Researcher: The target is 4a-hydroxytetrahydrobiopterin dehydratase from Pseudomonadota: MNDDFQGWERRDKPPTLFRRFAFAQYAQTRAFLDALSALSEEIQRHPQNINFGTTYVNITIGAVDDTALSAEDEQFAGRIAALAERGE

The starting nanobody, numbered sequentially along its chain, is: QVQLQESGGGLVQPGGSLRLSCAASGSTSGIKNRGWYRQDPGKGRELVALITNFGMPMYAGSVKGRFTISRDNAKNTVYLEMSSLKPEDTAVYYCNAKRQRRGEPSEDFWGQGTQVTVSS

The predicted pose of the binder on its target:
């Protein structure tokens, strides 16, 4: 069992948070991508990696090197999760 | 009115590379995300990649690690660098721009499409 942070999987090497978000259909998946784009622009941060399919979005937060996760990374993860819960 | 023009499609062997370009002209105020979709005959359009105004890329899992989206804001152009191409990447590729303004429905604009064929 991996250590979780508010629904995110903690990974090592490098230290990152990973989460797969699932949606019922493409319209919700695309709406989430648009909301994520708006949030990232607002706070001037973006995930290390975003990949998606018709009904999912996988997000990795953290540096590509061994830099430790910051409080800002964790706050960002929390805000992203809130977008998915509100159905954006 | 926003006009989008794709270029760079063609026939290529498996493992090959292509670079698609999408130039935007006209009233581009309010354009947020630019992207690429592709469509197989008889199927709906599939989102392949998106990029935001500040350069945040997003990729379909099927093309991650092989495709790179980028933009040149001075030329009002987005690019899709496609490498390690597979027969399943064969499709008509459409560029897309989405206008989002406060208090208005979003608008999608599309190019005419450019054919990419990956075949030996």

Modeller: All structures and binding effects here are predictions, not measurements, and may be mistaken.

Researcher: Is Y59I with K98L a gain, a loss or a wash against the starting design?

Modeller: A predicted gain, so this candidate becomes the reference. In CDR3, Lys98 forms a salt bridge with target Asp34 but sits near the like-charged Arg30. Leucine packs on Asp34 instead, perhaps relieving that repulsion. In CDR2, Ile59 keeps tyrosine's backbone hydrogen bonds to target Ile50 and Phe52. Neither change can be credited alone.

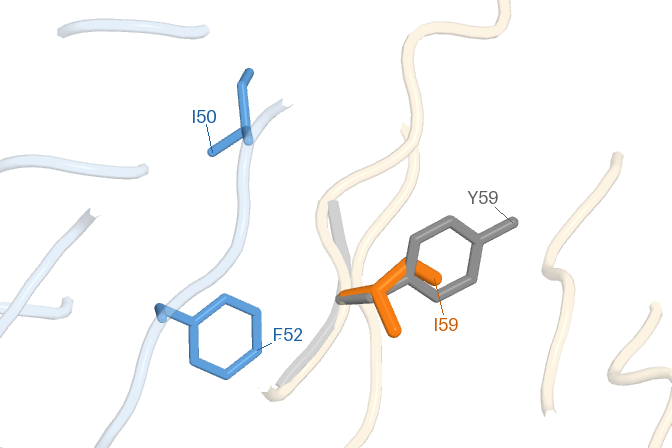
Y59I beside target Ile50 and Phe52, with the old side chain gray, the new one orange and target residues blue. Here and below, any dashes link polar atoms that lie close in one sampled model; only those that persist from model to model count as bonds in the text.

Researcher: Does N33A with I59V bind more or less avidly than the reference?

Modeller: Far less avidly, by prediction, with no reliable pose. Alanine cannot make the hydrogen bonds from CDR1's Asn33 to target Asp34 and Ser37, though valine at binder position 59 may also contribute.

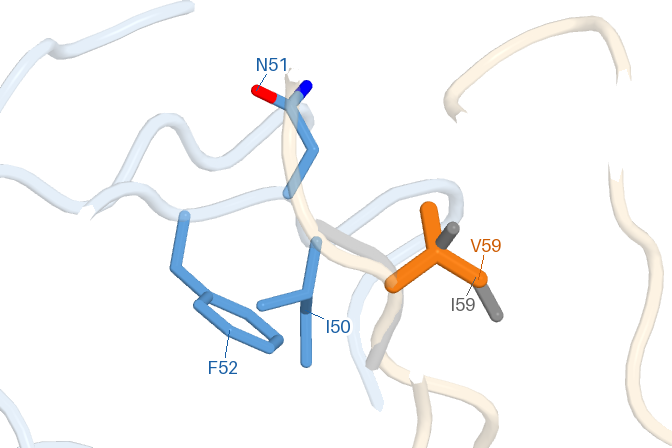
I59V beside target Ile50, Asn51 and Phe52.

Researcher: Is L50W with D108Y expected to keep, gain or lose binding?

Modeller: It is expected to lose a great deal, and its placement is uncertain. CDR2's Leu50 rests on target Arg30 and Leu33, where tryptophan may fit poorly. Replacing CDR3's Asp108 also removes a negative charge that grazes Arg30.

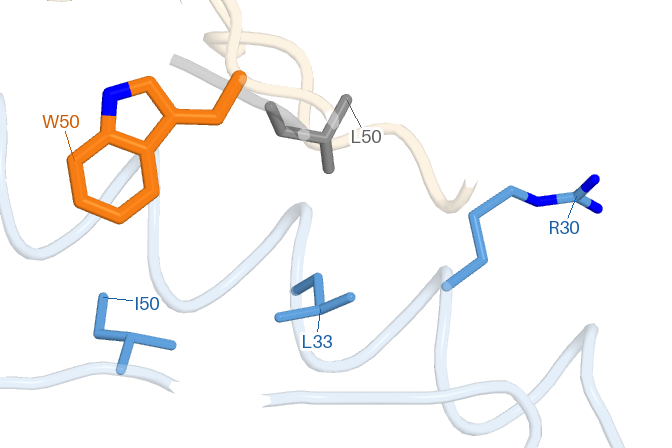
L50W beside target Arg30, Leu33 and Ile50.

Researcher: What's the binding outcome of L50F with I59L?

Modeller: A large predicted reduction, without a trustworthy pose. Both changes stay hydrophobic, so shape may matter, either against target Arg30 and Leu33 or where binder residue 59 pairs with the target's strand.

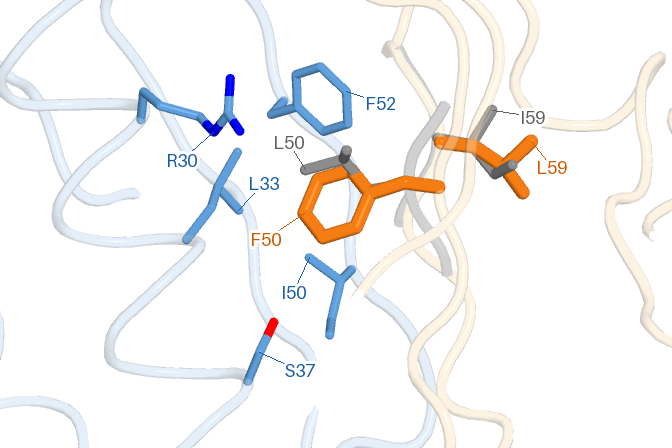
I59L and L50F beside target Arg30, Leu33, Ser37, Ile50 and Phe52.

Researcher: What verdict would you give N33L with R102P?

Modeller: Favourable; predicted binding goes up, and this is the new reference. Binder Leu33 packs against target Asp34 and Ser37, replacing asparagine's hydrogen bonds. CDR3 position 102 has no stable contact before or after. Framework Tyr37 and Leu47 lose their contacts with target Tyr26, so the contacts alone don't explain the gain.

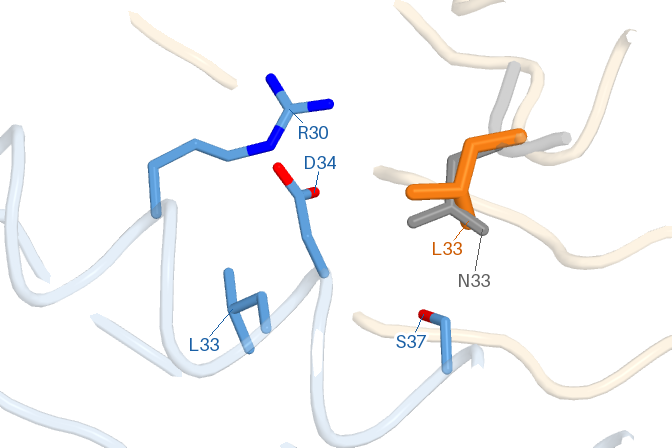
N33L beside target Arg30, Leu33, Asp34 and Ser37.

Researcher: Choose one label for F54G with S106Q: beneficial, detrimental or neutral.

Modeller: Beneficial in the prediction, and both changes join the reference. CDR2's Phe54 packs on target Glu41, whereas glycine hydrogen-bonds to it through the backbone, and binder Thr52 gains a hydrogen bond to it too. Removing the ring plausibly lets polar groups reach the carboxylate. CDR3 position 106 makes no lasting contact either way, but an indirect contribution remains possible.

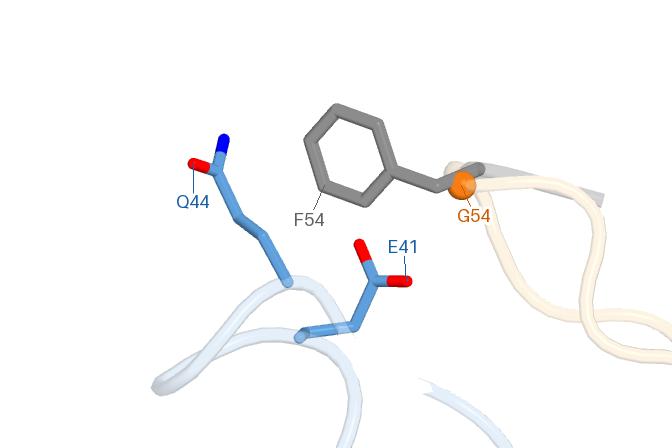
F54G beside target Glu41 and Gln44.

Researcher: L33V with T52I: gain, loss or wash?

Modeller: A large predicted loss, with no dependable pose. Binder Thr52 packs on target Ser37 and Glu41, and isoleucine lacks the hydroxyl that could bond to Glu41. Valine also shortens binder Leu33, which now only brushes target Arg30, Asp34 and Ser37.

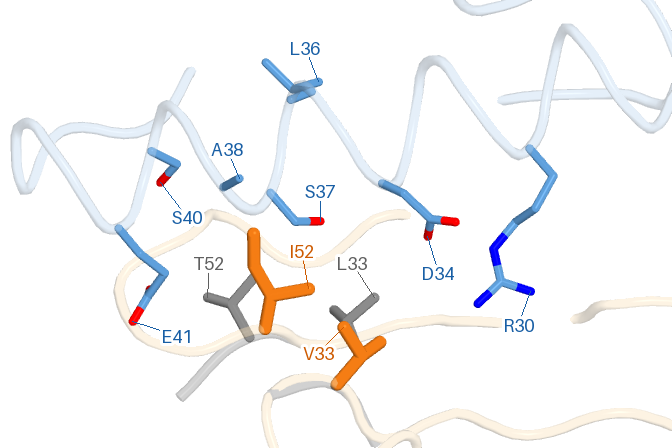
T52I and L33V overlaid on the reference pose, near target Arg30, Asp34, Ser37 and Glu41.

Researcher: Does P57M with M58F bind more or less avidly?

Modeller: Much less avidly, as modelled, and the pose is unresolved. CDR2's Met58 nestles against target Leu33, Ile50 and Phe52, where a rigid ring may not adapt as methionine does. Binder Pro57 only skims target His46 and Ile50, but might hold the loop's shape.

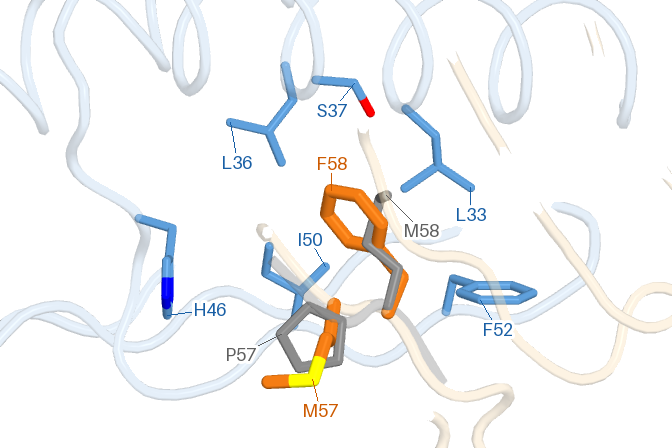
M58F and P57M overlaid on the reference pose, near target Leu33, His46, Ile50 and Phe52.

Researcher: Should L33N with L50Y keep, gain or lose binding?

Modeller: It is predicted to lose heavily. Both leucines touch the target only lightly. Binder Asn33 now hydrogen-bonds to target Ser37, while Tyr50 bonds to target Arg30 and Asp34 and packs on Arg30 and Leu33. Binder Tyr37 regains its bond to target Tyr26, and Asp108 forms a salt bridge with Arg30. These additions don't explain the loss, although burying polar groups does cost their bonds to water.

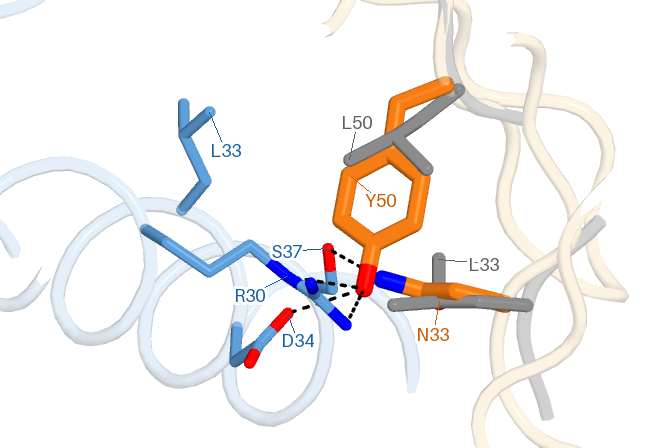
L50Y and L33N beside target Arg30, Leu33, Asp34 and Ser37.

Researcher: What's the outcome of G55Y with I59K?

Modeller: A large reduction in computed binding. CDR2's Gly55 grazes target His46, while tyrosine finds no steady partner. Binder Lys59 keeps the backbone bond to target Phe52 but loses the one to Ile50, even as binder Leu50 packs more closely on target Leu33. Weakened strand pairing may be responsible, or the loss of glycine's flexibility.

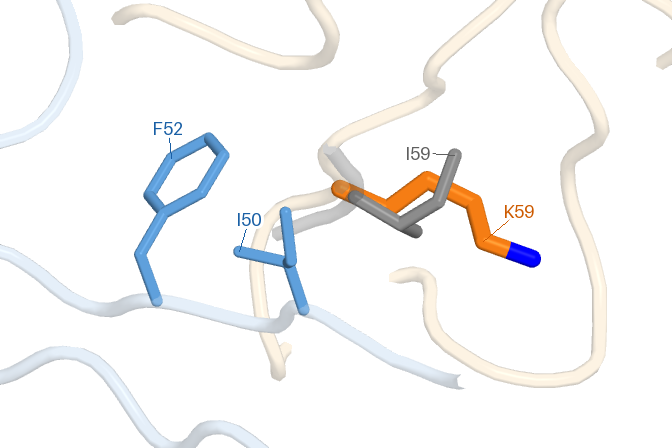
I59K beside target Ile50 and Phe52.

Researcher: Your verdict on T52L with L98A?

Modeller: Unfavourable; predicted binding falls sharply, and no convincing pose emerges. Leucine at binder position 52 cannot offer a side-chain hydrogen bond to target Glu41. Alanine also trims binder Leu98, which lies in light contact with target Arg30.

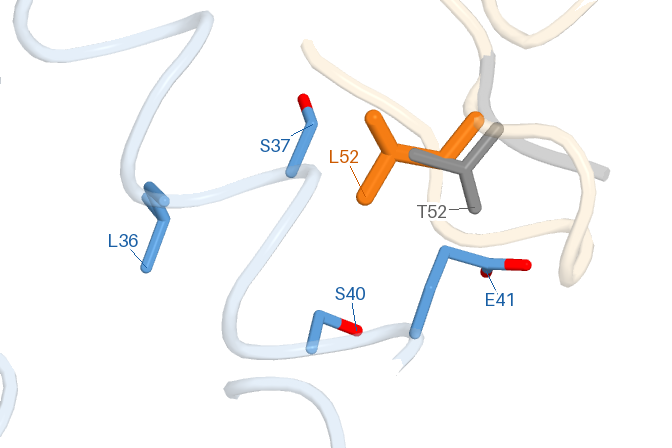
T52L overlaid on the reference pose, near target Leu36, Ser37, Ser40 and Glu41.

Researcher: Which label fits L33Y with L50F?

Modeller: Detrimental in the prediction, a plain loss rather than a large one. Replacing the lightly touching leucines, Tyr33 packs on and hydrogen-bonds to target Asp34 and Ser37, and Phe50 packs on target Arg30, Leu33 and Phe52. However, binder Tyr37 loses its bond to Arg30, and Thr52 its packing on Ser37 and Glu41. The rings may gain contacts at their neighbours' expense.

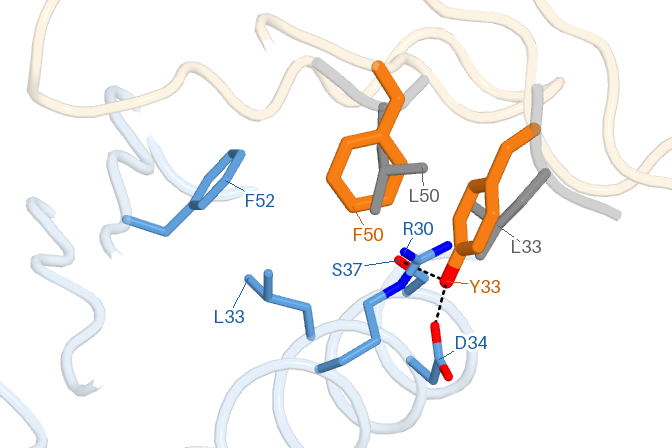
L33Y and L50F beside target Arg30, Leu33, Asp34, Ser37 and Phe52.

Researcher: L33I with L50I: gain, loss or wash?

Modeller: A large predicted loss, leaving the placement in doubt. Isoleucine matches leucine's size but branches nearer the backbone. That may disturb the fit along the target helix bearing Arg30, though the leucines' slight contacts offer little explanation.

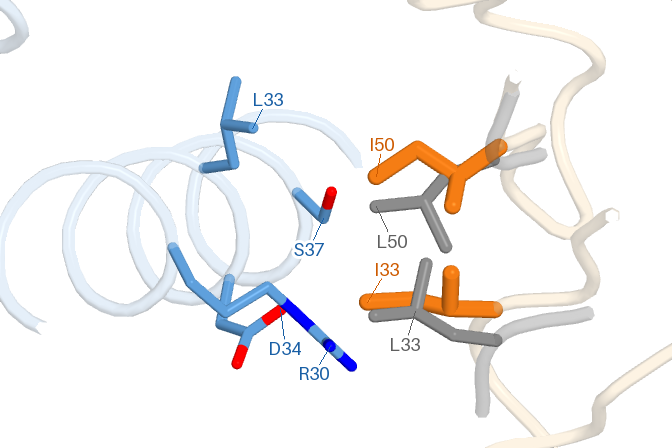
L33I and L50I beside target Arg30, Leu33, Asp34 and Ser37.

Researcher: Does L33Y with L98F bind more or less avidly?

Modeller: Far less avidly, the prediction says. Binder Tyr33 turns glancing contacts into hydrogen bonds with target Arg30 and Asp34, while Phe98 loses leucine's faint touch on Arg30. So small a lost contact hardly accounts for the drop.

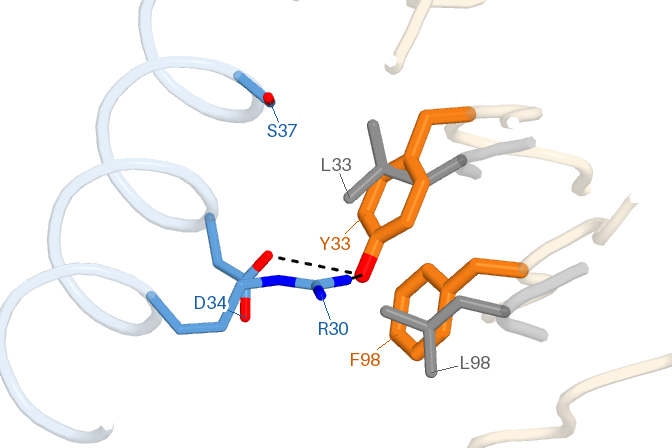
L33Y and L98F beside target Arg30, Asp34 and Ser37.

Researcher: Is L33P with N53F expected to keep, gain or lose binding?

Modeller: A steep loss is expected, with no credible pose. Proline may distort CDR1 beside the target helix. In CDR2, phenylalanine replaces a polar asparagine at the fringe of target Glu41, a poor match for a charged neighbour.

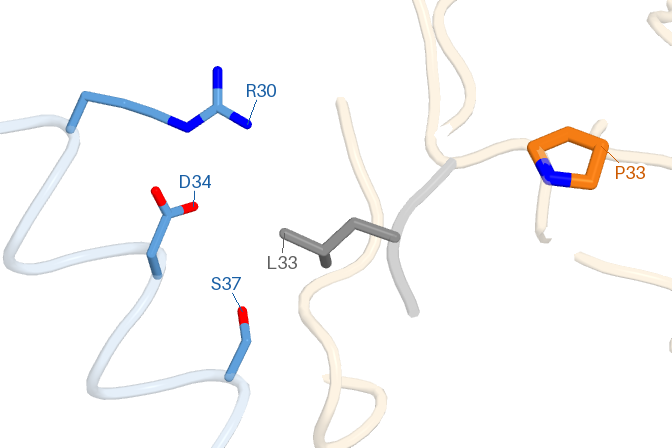
L33P overlaid on the reference pose, near target Arg30, Asp34 and Ser37.

Researcher: What's the outcome of L50Y with L98I?

Modeller: A large predicted reduction, and the pose is unreliable. Both leucines lightly touch target Arg30. Every candidate replacing binder Leu50 has fared worse, suggesting its shape suits this spot, though each also carries another change.

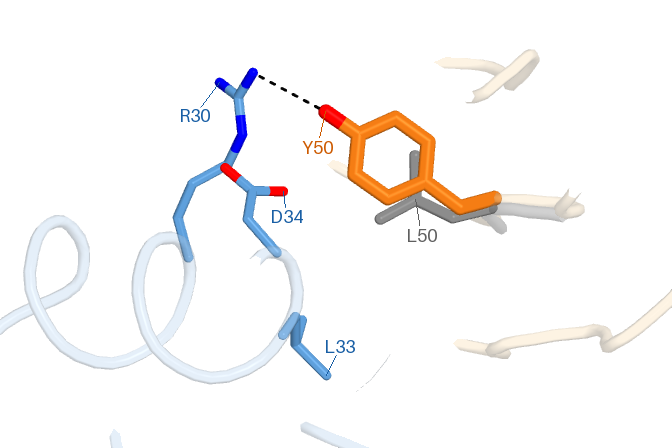
L50Y beside target Arg30, Leu33 and Asp34.

Researcher: What verdict would you give T52A with I59Y?

Modeller: Unfavourable; predicted binding drops a long way, without a settled pose. Tyr59 makes both backbone bonds in the starting design, so suspicion falls more on Ala52, which gives up threonine's hydroxyl and bulk beside target Ser37 and Glu41. The pairing leaves that unproven.

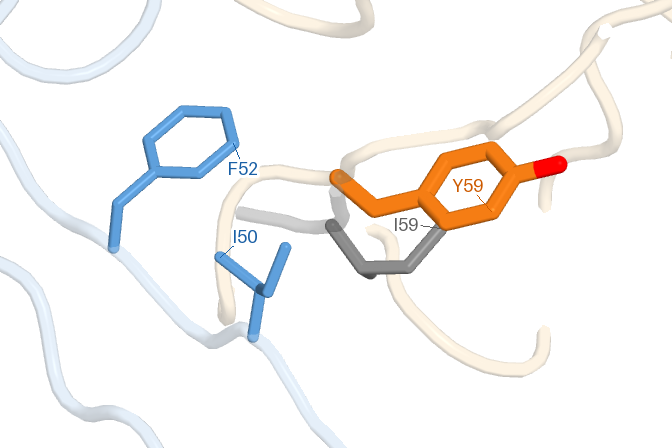
I59Y beside target Ile50 and Phe52.

Researcher: Which design is best overall?

Modeller: The reference carrying N33L, F54G, Y59I, K98L, R102P and S106Q. Its predicted binding is far better than the starting design's, and its interface is modelled with confidence.

Its sequence is: QVQLQESGGGLVQPGGSLRLSCAASGSTSGIKLRGWYRQDPGKGRELVALITNGGMPMIAGSVKGRFTISRDNAKNTVYLEMSSLKPEDTAVYYCNALRQRPGEPQEDFWGQGTQVTVSS

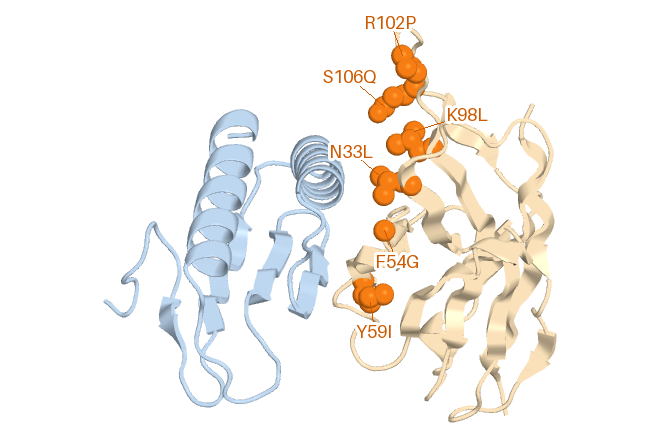
The final complex, with the target pale blue, the binder pale orange and side chains that differ from the start as orange spheres.

Researcher: What does this target want from a binder?

Modeller: The predictions favour backbone pairing with the target's strand, from binder Ile59 to Ile50 and Phe52, and from Gly61 to Phe52. Hydrophobic side chains surround that pairing. Binder Leu47 and Ala60 cover target Phe52, Met58 meets target Leu33, Ile50 and Phe52, and Met56 spans the helix around Ser37 and the loop at His46. Binder Lys64 rests on target Asn51.

On the helix, they favour hydrogen-bond partners for two charged residues: binder Tyr37 for target Arg30, and the small Thr52 and the backbone of Gly54 for target Glu41. Leucine is preferred at binder positions 33, 50 and 98, despite its light contacts.

They disfavour rings or branching near the backbone at those three positions, nonpolar replacements for binder Thr52, and disturbing binder residues 55 to 59. Because the changes come in pairs, these preferences are inferences, and added contacts alone do not ensure better predicted binding.